# Antibody substitutions against a Streptomyces oxidase family protein

The target is a pyridoxamine 5'-phosphate oxidase family protein from an unclassified Streptomyces.

Target sequence: MSRATVELPAGTRAFLTSPRTATLTTLRPDGTPHVTPVHFTFDATTGLVRVTTRAAARKARNVSAGGPAARVALCQADGFRWVTLEGRAAVTDDPACLAEAVRRYTARYRTAPPTPLDLVVVEIAVDRVLSLNL

Starting antibody Fv, numbered sequentially along each chain: VH: QVQLQQSGSEMARPGASVKLPCKASGDSFFFHVLHWVKQRHGHGPEWIGNIKPYTGIVNYAEKFKNKVTLTVDRSSRTVYMHLSRLTSEDSAVYYCTRKFGFRPITYWGQGTSLTVSS VL: DILMTQTPLSLPVSLGDQASISCRSSQNLQGLIGTKRLEWYLQRPGQSPKLLIYKVLLRESGVPDRFSGSGSGTDFTLKISRVEAEDLGIYYCFQRQTKPNTFGGGTKLEIK

Structure prediction before any mutation:
Amino acid sequence: MSRATVELPAGTRAFLTSPRTATLTTLRPDGTPHVTPVHFTFDATTGLVRVTTRAAARKARNVSAGGPAARVALCQADGFRWVTLEGRAAVTDDPACLAEAVRRYTARYRTAPPTPLDLVVVEIAVDRVLSLNL
Amino acid sequence: QVQLQQSGSEMARPGASVKLPCKASGDSFFFHVLHWVKQRHGHGPEWIGNIKPYTGIVNYAEKFKNKVTLTVDRSSRTVYMHLSRLTSEDSAVYYCTRKFGFRPITYWGQGTSLTVSS
Amino acid sequence: DILMTQTPLSLPVSLGDQASISCRSSQNLQGLIGTKRLEWYLQRPGQSPKLLIYKVLLRESGVPDRFSGSGSGTDFTLKISRVEAEDLGIYYCFQRQTKPNTFGGGTKLEIK
């Protein structure tokens, strides 16, 4: 069975591997935007972005409230170079999913993420990519 | 609530193979791990394994890894459990189930009753 | 593999009684992330299992407050404060912290 993947130019893939902070935009239940800095990982093989957070965090609650079709956007910028990854998102606390998110975070940022007892992962299935100067 | 749809009954001969579907409604199907459970008549349930449909990653209990293969058809939003080299010990009800997000709202399919007999 | 041992195997009760069902894991369920994925299910005849309790002590949506879960270490308990007719069936504990995930052997709650 074939799986949809996001095909990215080599420059864009390289930019996404550097350990930078990005912004994540989610929508509150009233439709207004919430934007905060996040650490993230991107798996080019599956097109999946992972953001670890607390279940109580606004970004997690916004994604949960949006239901199965919640759309989000993540933007990593460095001066005039930037990429925005857009997709549908969901929140999970499955132990295997949490372990994978922690492993990938540690590899990218060279330190373990915070792991509170209410740790969750926002998973984003990227279906649209916008970029400039990469 | 959106349900997991399974076939009701399947019959097969010893030595054959069978493919049991589990179809989900809704777009969240891909994010949530889907589990399979075997329950023989008069016995407790046994966890067979799971699949994450978006990534295709599977895990099997050791007892089942040479009997079962889990696959996903993304276009039809269906997970299949393939059972091979059937024997009478494979006669059971097979459930698919998934958990919704970080809240453990669990949806169970109605189960597929598989009968293996000559 | 983590063995989940339930006692008793059968629990005859009268309506209105308190019922208590035990589940013991062969090893600690604490994993890398720390939260125990220990669940309780009720299976009525001819039906699929229904989730009652998750993460040891939390009630699933729609589950009456007469059901409560507790436990620590390897010992877990489901209590029903006042048994009603719809509570009859077989109760299973289930751990999904460690692969392979495993069910307990079941406790049948039945009327005397």
């Amino acid at each position: 069975m074939s799986r949809a993947t996001v095909e990215l130019p080599a420059g864009t893939r390289a930019f996404l591997t550097s350990p930078r902070t990005a912004t994540l935009t989610t929508l509150r239940p009233d439709g207004t935007p919430h934007v905060t800095p996040v650490h993230f990982t991107f798996d080019a093989t599956t097109g999946l972005v992972r953001v670890t957070t607390r279940a109580a965090a606004r970004k997690a609650r916004n994604v949960s409230a949006g239901g199965p079709a919640a759309r989000v956007a993540l933007c990593q910028a460095d001066g005039f170079r930037w990429v925005t990854l857009e997709g549908r998102a969901a929140v999970t606390d499955d132990p295997a999913c949490l372990a994978e998110a922690v492993r990938r975070y540690t590899a990218r940022y060279r330190t373990a993420p915070p792991t509170p007892l209410d740790l969750v992962v926002v998973e984003i299935a990227v279906d649209r990519v916008l970029s400039l100067n990469l | 609530q959106v349900q997991l749809q399974q076939s009701g009954s399947e019959m097969a001969r010893p030595g054959a193979s069978v493919k049991l579907p589990c179809k989900a409604s809704g777009d969240s199907f891909f994010f949530h791990v889907l589990h399979w459970v075997k329950q023989r008549h008069g016995h407790g349930p046994e966890w067979i394994g799971n699949i994450k449909p978006y990534t295709g990653i599977v895990n099997y209990a050791e007892k089942f890894k040479n009997k079962v293969t889990l696959t996903v058809d993304r276009s039809s939003r269906t997970v299949y459990m393939h059972l091979s080299r059937l024997t009478s010990e494979d006669s059971a009800v097979y459930y698919c189930t998934r958990k919704f997000g970080f809240r453990p709202i669990t949806y169970w399919g109605q189960g597929t009753s598989l009968t293996v007999s000559s | 593999d983590i063995l989940m041992t339930q006692t008793p195997l059968s629990l005859p009760v009268s309506l209105g009684d308190q019922a208590s069902i035990s589940c013991r894991s062969s090893q600690n369920l604490q994993g890398l992330i720390g939260t125990k994925r220990l669940e309780w299910y009720l299976q009525r005849p001819g039906q699929s299992p229904k989730l009652l309790i998750y993460k040891v002590l939390l009630r699933e949506s729609g589950v009456p407050d007469r059901f409560s879960g507790s436990g620590s270490g390897t010992d877990f308990t489901l209590k029903i404060s006042r048994v009603e007719a719809e509570d009859l069936g077989i109760y299973y504990c289930f751990q999904r912290q460690t692969k392979p995930n495993t069910f307990g052997g079941g406790t049948k709650l039945e009327i005397k």

Every structure and binding outcome here is a computed prediction, not a measurement.

## The heavy-chain loops

Does predicted binding improve with lysine in place of heavy Val33 and glutamine in place of heavy Thr55? No, it declines sharply. In the parent, Val33 grazes the target's Asp94 and Cys97, and Thr55 rests on its Thr46. The candidate has no reliable pose, so neither longer side chain can be singled out.

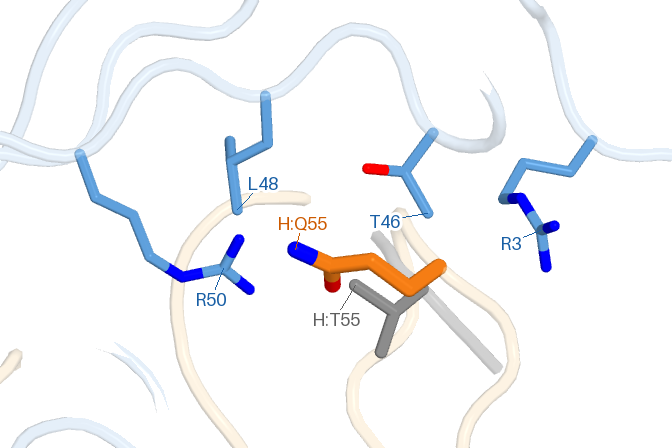
Glutamine in place of heavy Thr55, overlaid on the parent's pose near target Thr46 and Leu48, with the old side chain gray, the new orange and the target blue. Here and below, any dashes link polar atoms that lie close in one sampled model; only those that persist from model to model count as bonds in the text.

Might isoleucine in place of heavy Phe31, with threonine in place of heavy Gly101, bind more poorly? Yes, far poorer binding is expected, and the pose becomes uncertain. Phe31 covers the target's strand residues Arg88, Ala89, Ala90, Glu123 and Ala125, while Gly101 skims Val91 through Asp93. Losing the flat ring or crowding the glycine site could each be responsible.

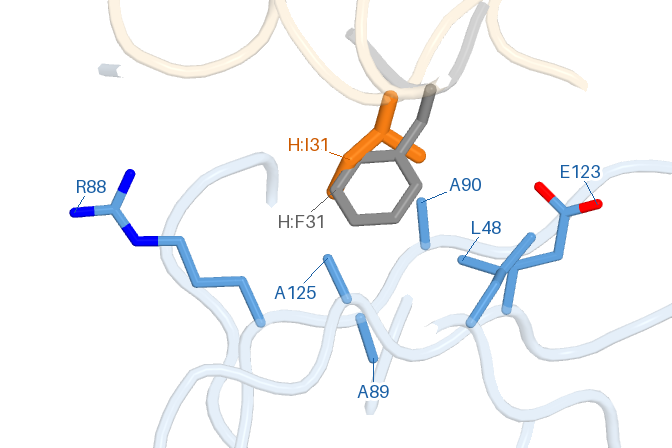
Isoleucine in place of heavy Phe31, with target Arg88, Ala90, Glu123 and Ala125.

Would isoleucine in place of heavy Phe102 mature affinity? Yes, by prediction, and this candidate becomes the parent. The CDR3 residue keeps the target's Ala55, Val91, Asp93 and Val120 and trades Ser64 for Thr92. A branched side chain may fit this partly hydrophobic patch better than a ring.

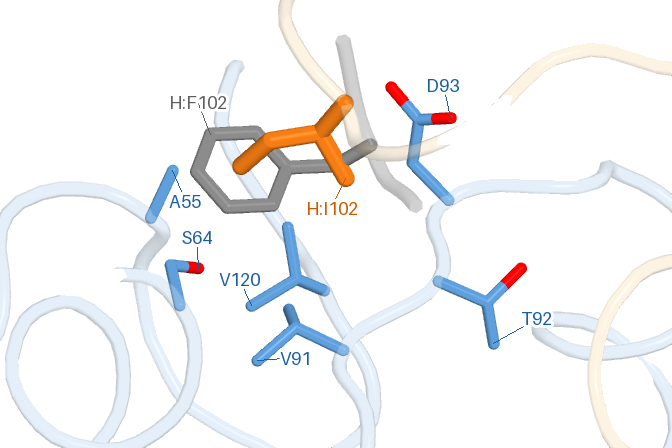
Isoleucine in place of heavy Phe102, with target Ala55, Val91, Thr92 and Val120.

## Light CDR1 and heavy CDR2

Do isoleucine in place of heavy Val58 and valine in place of light Thr35 make a weaker binder? No, predicted binding is equivalent, and the parent stays. Neither residue at 58 touches the target steadily. Thr35 hydrogen-bonds to the backbone of target Leu117, whereas valine packs against that residue, apparently an even trade.

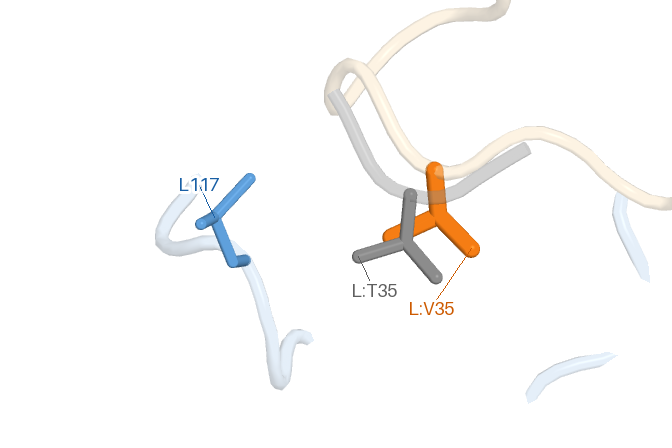
Valine in place of light Thr35, beside target Leu117.

How does glutamine in place of heavy Tyr54 change binding? It erodes predicted binding. Tyrosine hydrogen-bonds to the backbone of target Thr46 and lies against Thr46, Leu48 and Ala125. Glutamine keeps only the Leu48 contact, probably because it lacks the ring's broad surface.

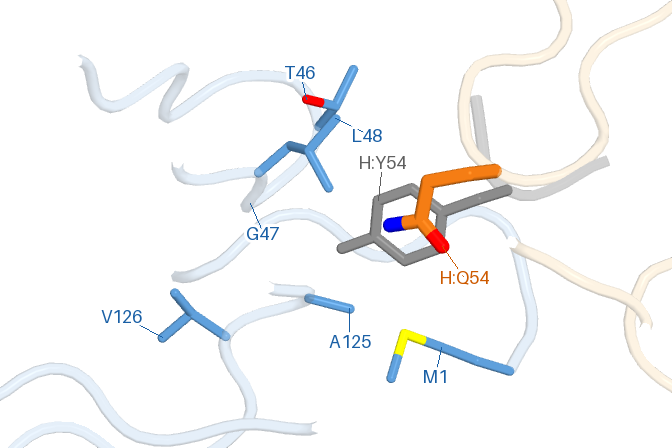
Glutamine in place of heavy Tyr54, with target Thr46, Leu48 and Ala125.

Do leucine in place of heavy Phe30 and phenylalanine in place of light Arg37 strengthen, weaken or preserve binding? They strengthen it, by this estimate, and both carry forward. Phe30 only brushes target Arg88, while leucine settles against Met1. Phenylalanine gives up arginine's contacts with target Asp93, including a backbone hydrogen bond, but stays on Pro95. Rings often stack well on proline, though either substitution could supply the gain.

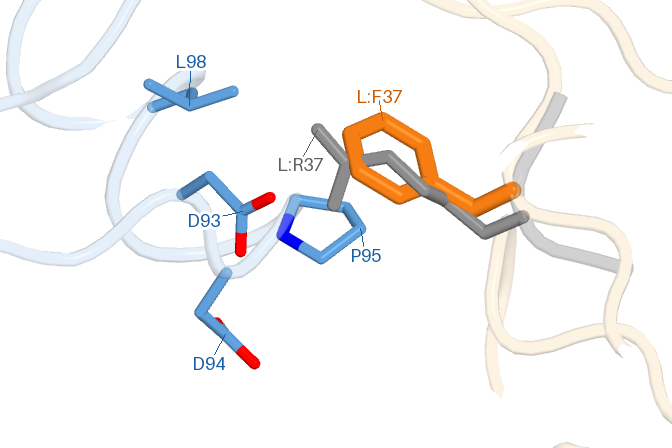
Phenylalanine in place of light Arg37, with target Asp93 and Pro95.

Against this new parent, does glutamine in place of heavy Tyr54 improve binding? No, predicted binding declines again. This time glutamine retains the hydrogen bond to the target's Thr46 backbone but loses tyrosine's packing on Arg3, Leu48 and Ala125. That suggests the bond cannot stand in for the ring.

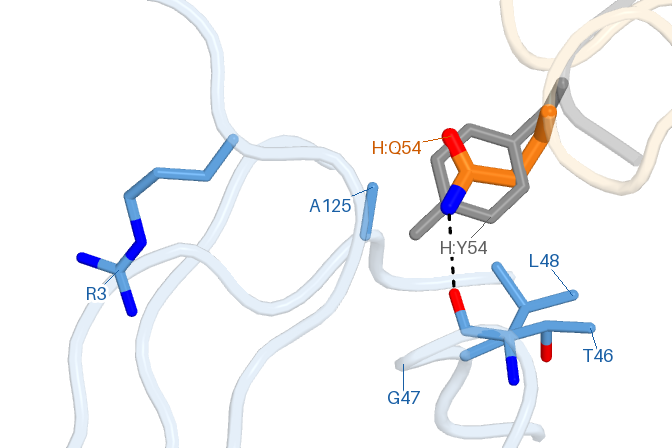
Glutamine in place of heavy Tyr54, with target Arg3, Thr46, Leu48 and Ala125.

## Heavy CDR3 and the neighbouring loops

Might arginine in place of heavy Ile102 bind more poorly? No, binding is expected to be similar, and isoleucine stays. In this parent, isoleucine touches target Ala55, Arg61, Ser64 and Val91. Arginine keeps these, presumably using its long hydrocarbon stem, and adds Ala60 and a hydrogen bond to the Ala55 backbone. Elsewhere, light Leu32 loses target Ala99, which may offset those additions.

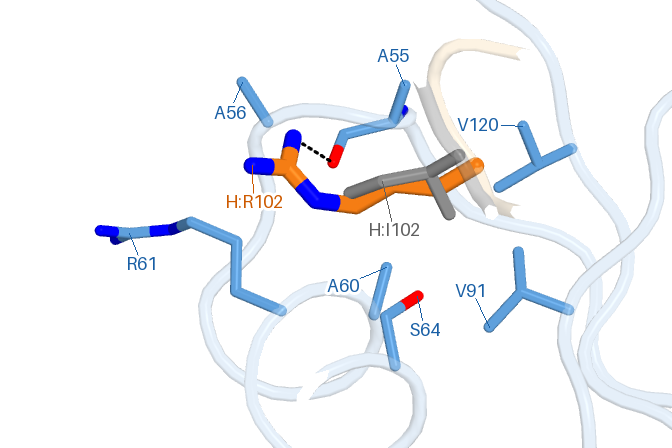
Arginine in place of heavy Ile102, with target Ala55, Ala60, Arg61 and Val91.

Would isoleucine in place of heavy Lys52, with valine in place of heavy Ile102, mature affinity? No, predicted affinity falls. Lysine's salt bridge to target Glu123 disappears, and isoleucine finds no lasting contact. The shorter valine holds Ser64 and Val91 but no longer reaches Ala55 or Arg61. Both losses could contribute.

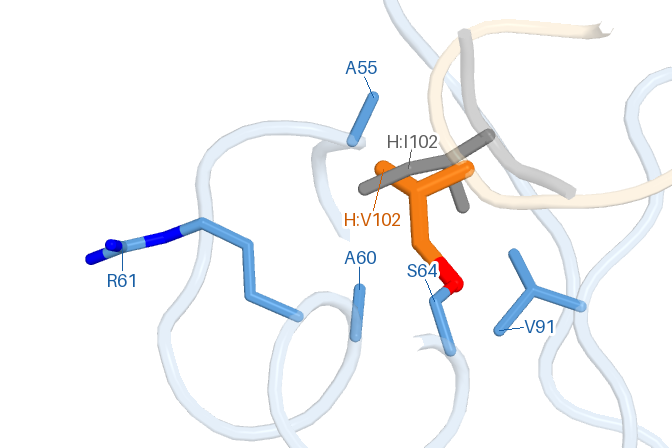
Valine in place of heavy Ile102, with target Ala55, Arg61, Ser64 and Val91.

Does arginine in place of both heavy Leu30 and heavy Tyr54 make a weaker binder? Yes, a much weaker one by prediction, with no dependable pose. The candidate gives up the leucine on target Met1 and the ring on Leu48 and Ala125. Positive charge near the target's Arg3 and Arg88 may add repulsion.

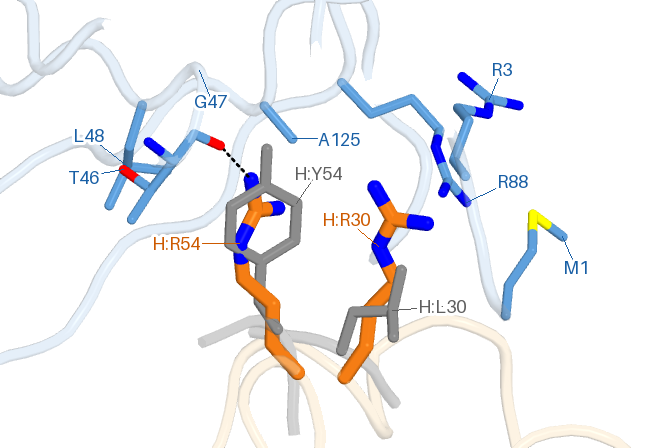
Arginine in place of heavy Leu30 and Tyr54, with target Met1, Arg3, Leu48 and Arg88.

How do tyrosine in place of heavy His32 and histidine in place of heavy Lys52 change binding? They boost predicted binding, and the pair joins the parent. His32 barely reaches target Ala90 and Val91, whereas tyrosine packs on Ala90. His52 replaces the salt bridge to Glu123 with a hydrogen bond. Heavy Ile102 also regains target Thr92, Asp93 and Val120, although light Arg96 loses a salt bridge to Asp93. Closer seating on the strands may explain the gain, but neither substitution is tested alone.

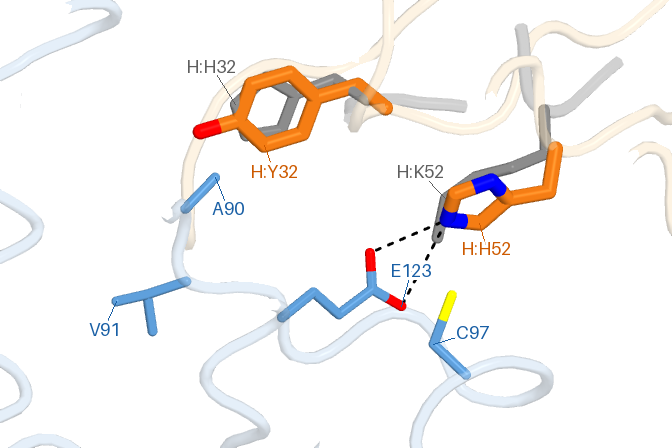
Tyrosine in place of heavy His32 and histidine in place of heavy Lys52, with target Ala90, Val91 and Glu123.

## The light-chain loops and the heavy-chain rim

Do glutamine in place of heavy Tyr54 and phenylalanine in place of light Ile33 strengthen, weaken or preserve binding? They weaken it greatly, by this estimate, and no trustworthy pose emerges. Glutamine is already unfavorable alone, and a bulkier residue may also disturb Ile33's fit against target Thr115 and Leu119.

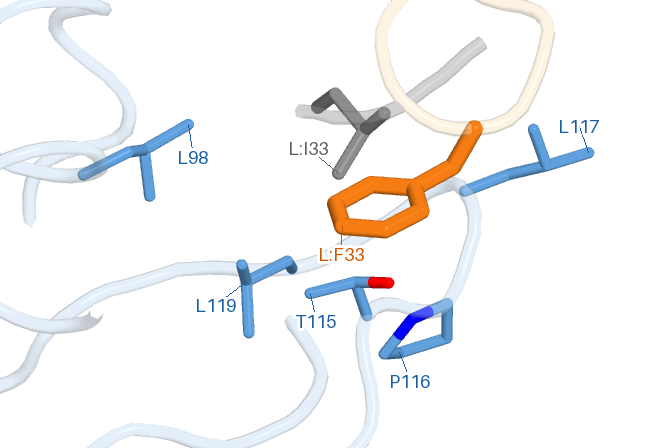
Phenylalanine in place of light Ile33, overlaid on the parent's pose near target Leu98, Thr115 and Leu119.

Does binding improve with glutamine in place of heavy Tyr54 and arginine in place of heavy Ile57? No, predicted binding drops steeply. Glutamine again keeps the Thr46 backbone bond without the ring's packing. Ile57 hardly touches target Arg50, while arginine forms a salt bridge with Glu100 but sits close to Arg50, Arg103 and Arg104. Repulsion there plausibly compounds the loss of tyrosine.

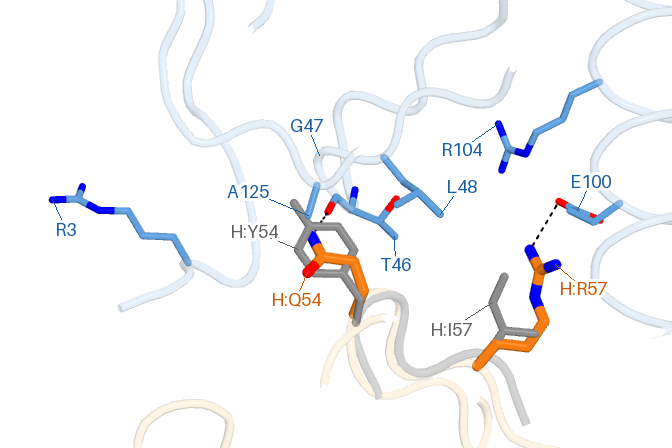
Glutamine in place of heavy Tyr54 and arginine in place of heavy Ile57, with target Thr46, Leu48, Glu100 and Arg104.

Might aspartate in place of heavy Ser28, with phenylalanine in place of light Ile33, bind more poorly? Yes, much poorer binding is expected. Aspartate, like serine, just grazes target Pro68. Phenylalanine keeps Thr115 and Leu119 and adds the helix residues Leu98, Ala99 and Val102, but light Leu32 loses Leu98 and heavy Tyr32 loses Ala90. The ring may be displacing its neighbours.

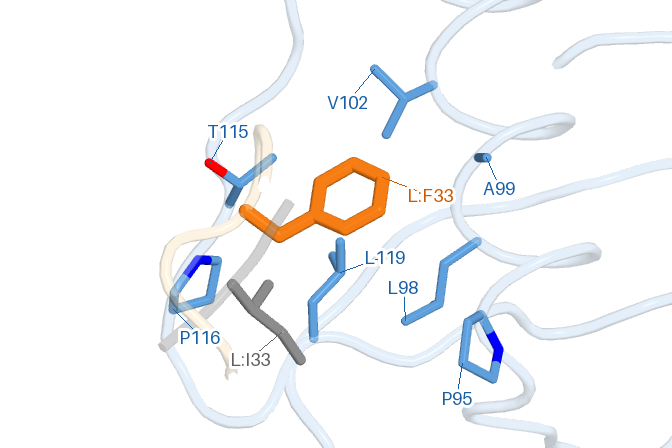
Phenylalanine in place of light Ile33, with target Leu98, Ala99, Val102 and Leu119.

Would aspartate in place of heavy Ser28, with valine in place of light Thr98, mature affinity? No, predicted affinity stays flat, and the parent is kept. Aspartate now rests on target Pro68, heavy Ile102 loses Val91, and light position 98 makes no steady contact either way. Since aspartate is tolerated here, light Phe33 is the likelier cause of the previous drop.

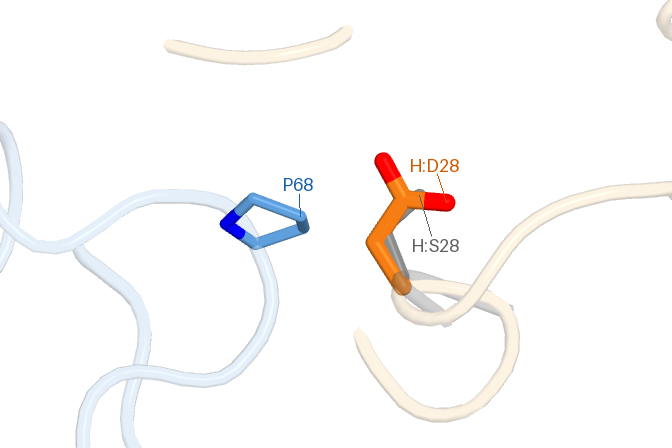
Aspartate in place of heavy Ser28, beside target Pro68.

Do isoleucine in place of light Phe37 and phenylalanine in place of light Gln97 make a weaker binder? Yes, a far weaker one is predicted. Isoleucine keeps target Pro95 but loses Asp93, and position 97 still only skims Pro95. Heavy Val33 gains target Asp94, while light Leu32 slips off Leu98 and Val102. Looser packing on the helix may matter, though the contacts do not fully explain so large a drop.

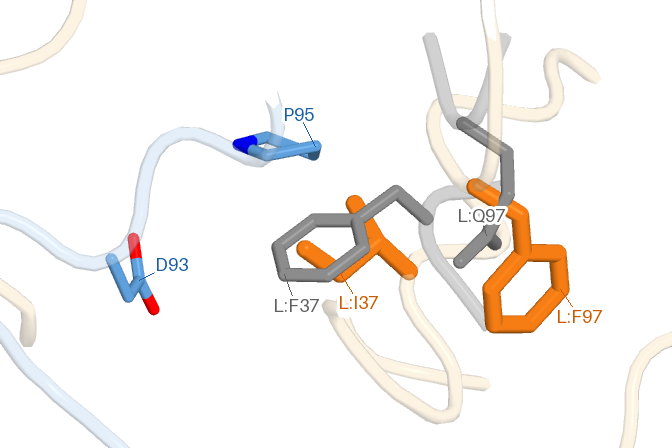
Isoleucine in place of light Phe37 and phenylalanine in place of light Gln97, with target Asp93 and Pro95.

## The whole interface

The best design carries heavy Leu30, Tyr32, His52 and Ile102 with light Phe37. It is predicted to bind far better than the starting antibody, with a confidently modelled interface.

Final sequences: VH: QVQLQQSGSEMARPGASVKLPCKASGDSFLFYVLHWVKQRHGHGPEWIGNIHPYTGIVNYAEKFKNKVTLTVDRSSRTVYMHLSRLTSEDSAVYYCTRKFGIRPITYWGQGTSLTVSS VL: DILMTQTPLSLPVSLGDQASISCRSSQNLQGLIGTKFLEWYLQRPGQSPKLLIYKVLLRESGVPDRFSGSGSGTDFTLKISRVEAEDLGIYYCFQRQTKPNTFGGGTKLEIK

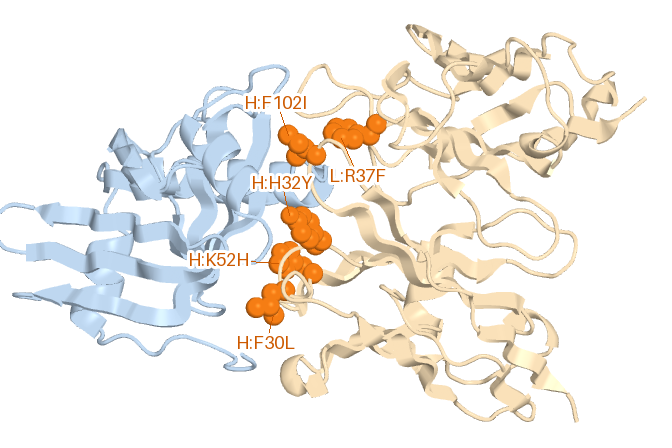
The final complex, with the target pale blue, the antibody pale orange and side chains that differ from the start as orange spheres.

The predictions favor aromatic rings over the target's strands: heavy Tyr54 on Leu48 and Ala125, with its bond to the Thr46 backbone, and, on evidence from paired substitutions, heavy Phe31 and Tyr32 around Ala90. Heavy 52 appears to need a polar partner for Glu123. At heavy 102, isoleucine beats phenylalanine beside target Val91 and Val120, and arginine does about as well.

On the light chain, the favored design puts Phe37 on target Pro95, Leu32 on the Leu98 helix and a compact Ile33 against Leu119. Light Lys55 and Arg96 form salt bridges with target Asp93 and Asp94, respectively.

The predictions argue most clearly against replacing heavy Tyr54 with glutamine. More tentatively, they disfavor a ring at light 33 and new arginines at heavy 30, 54 or 57, near the target's own positive charges.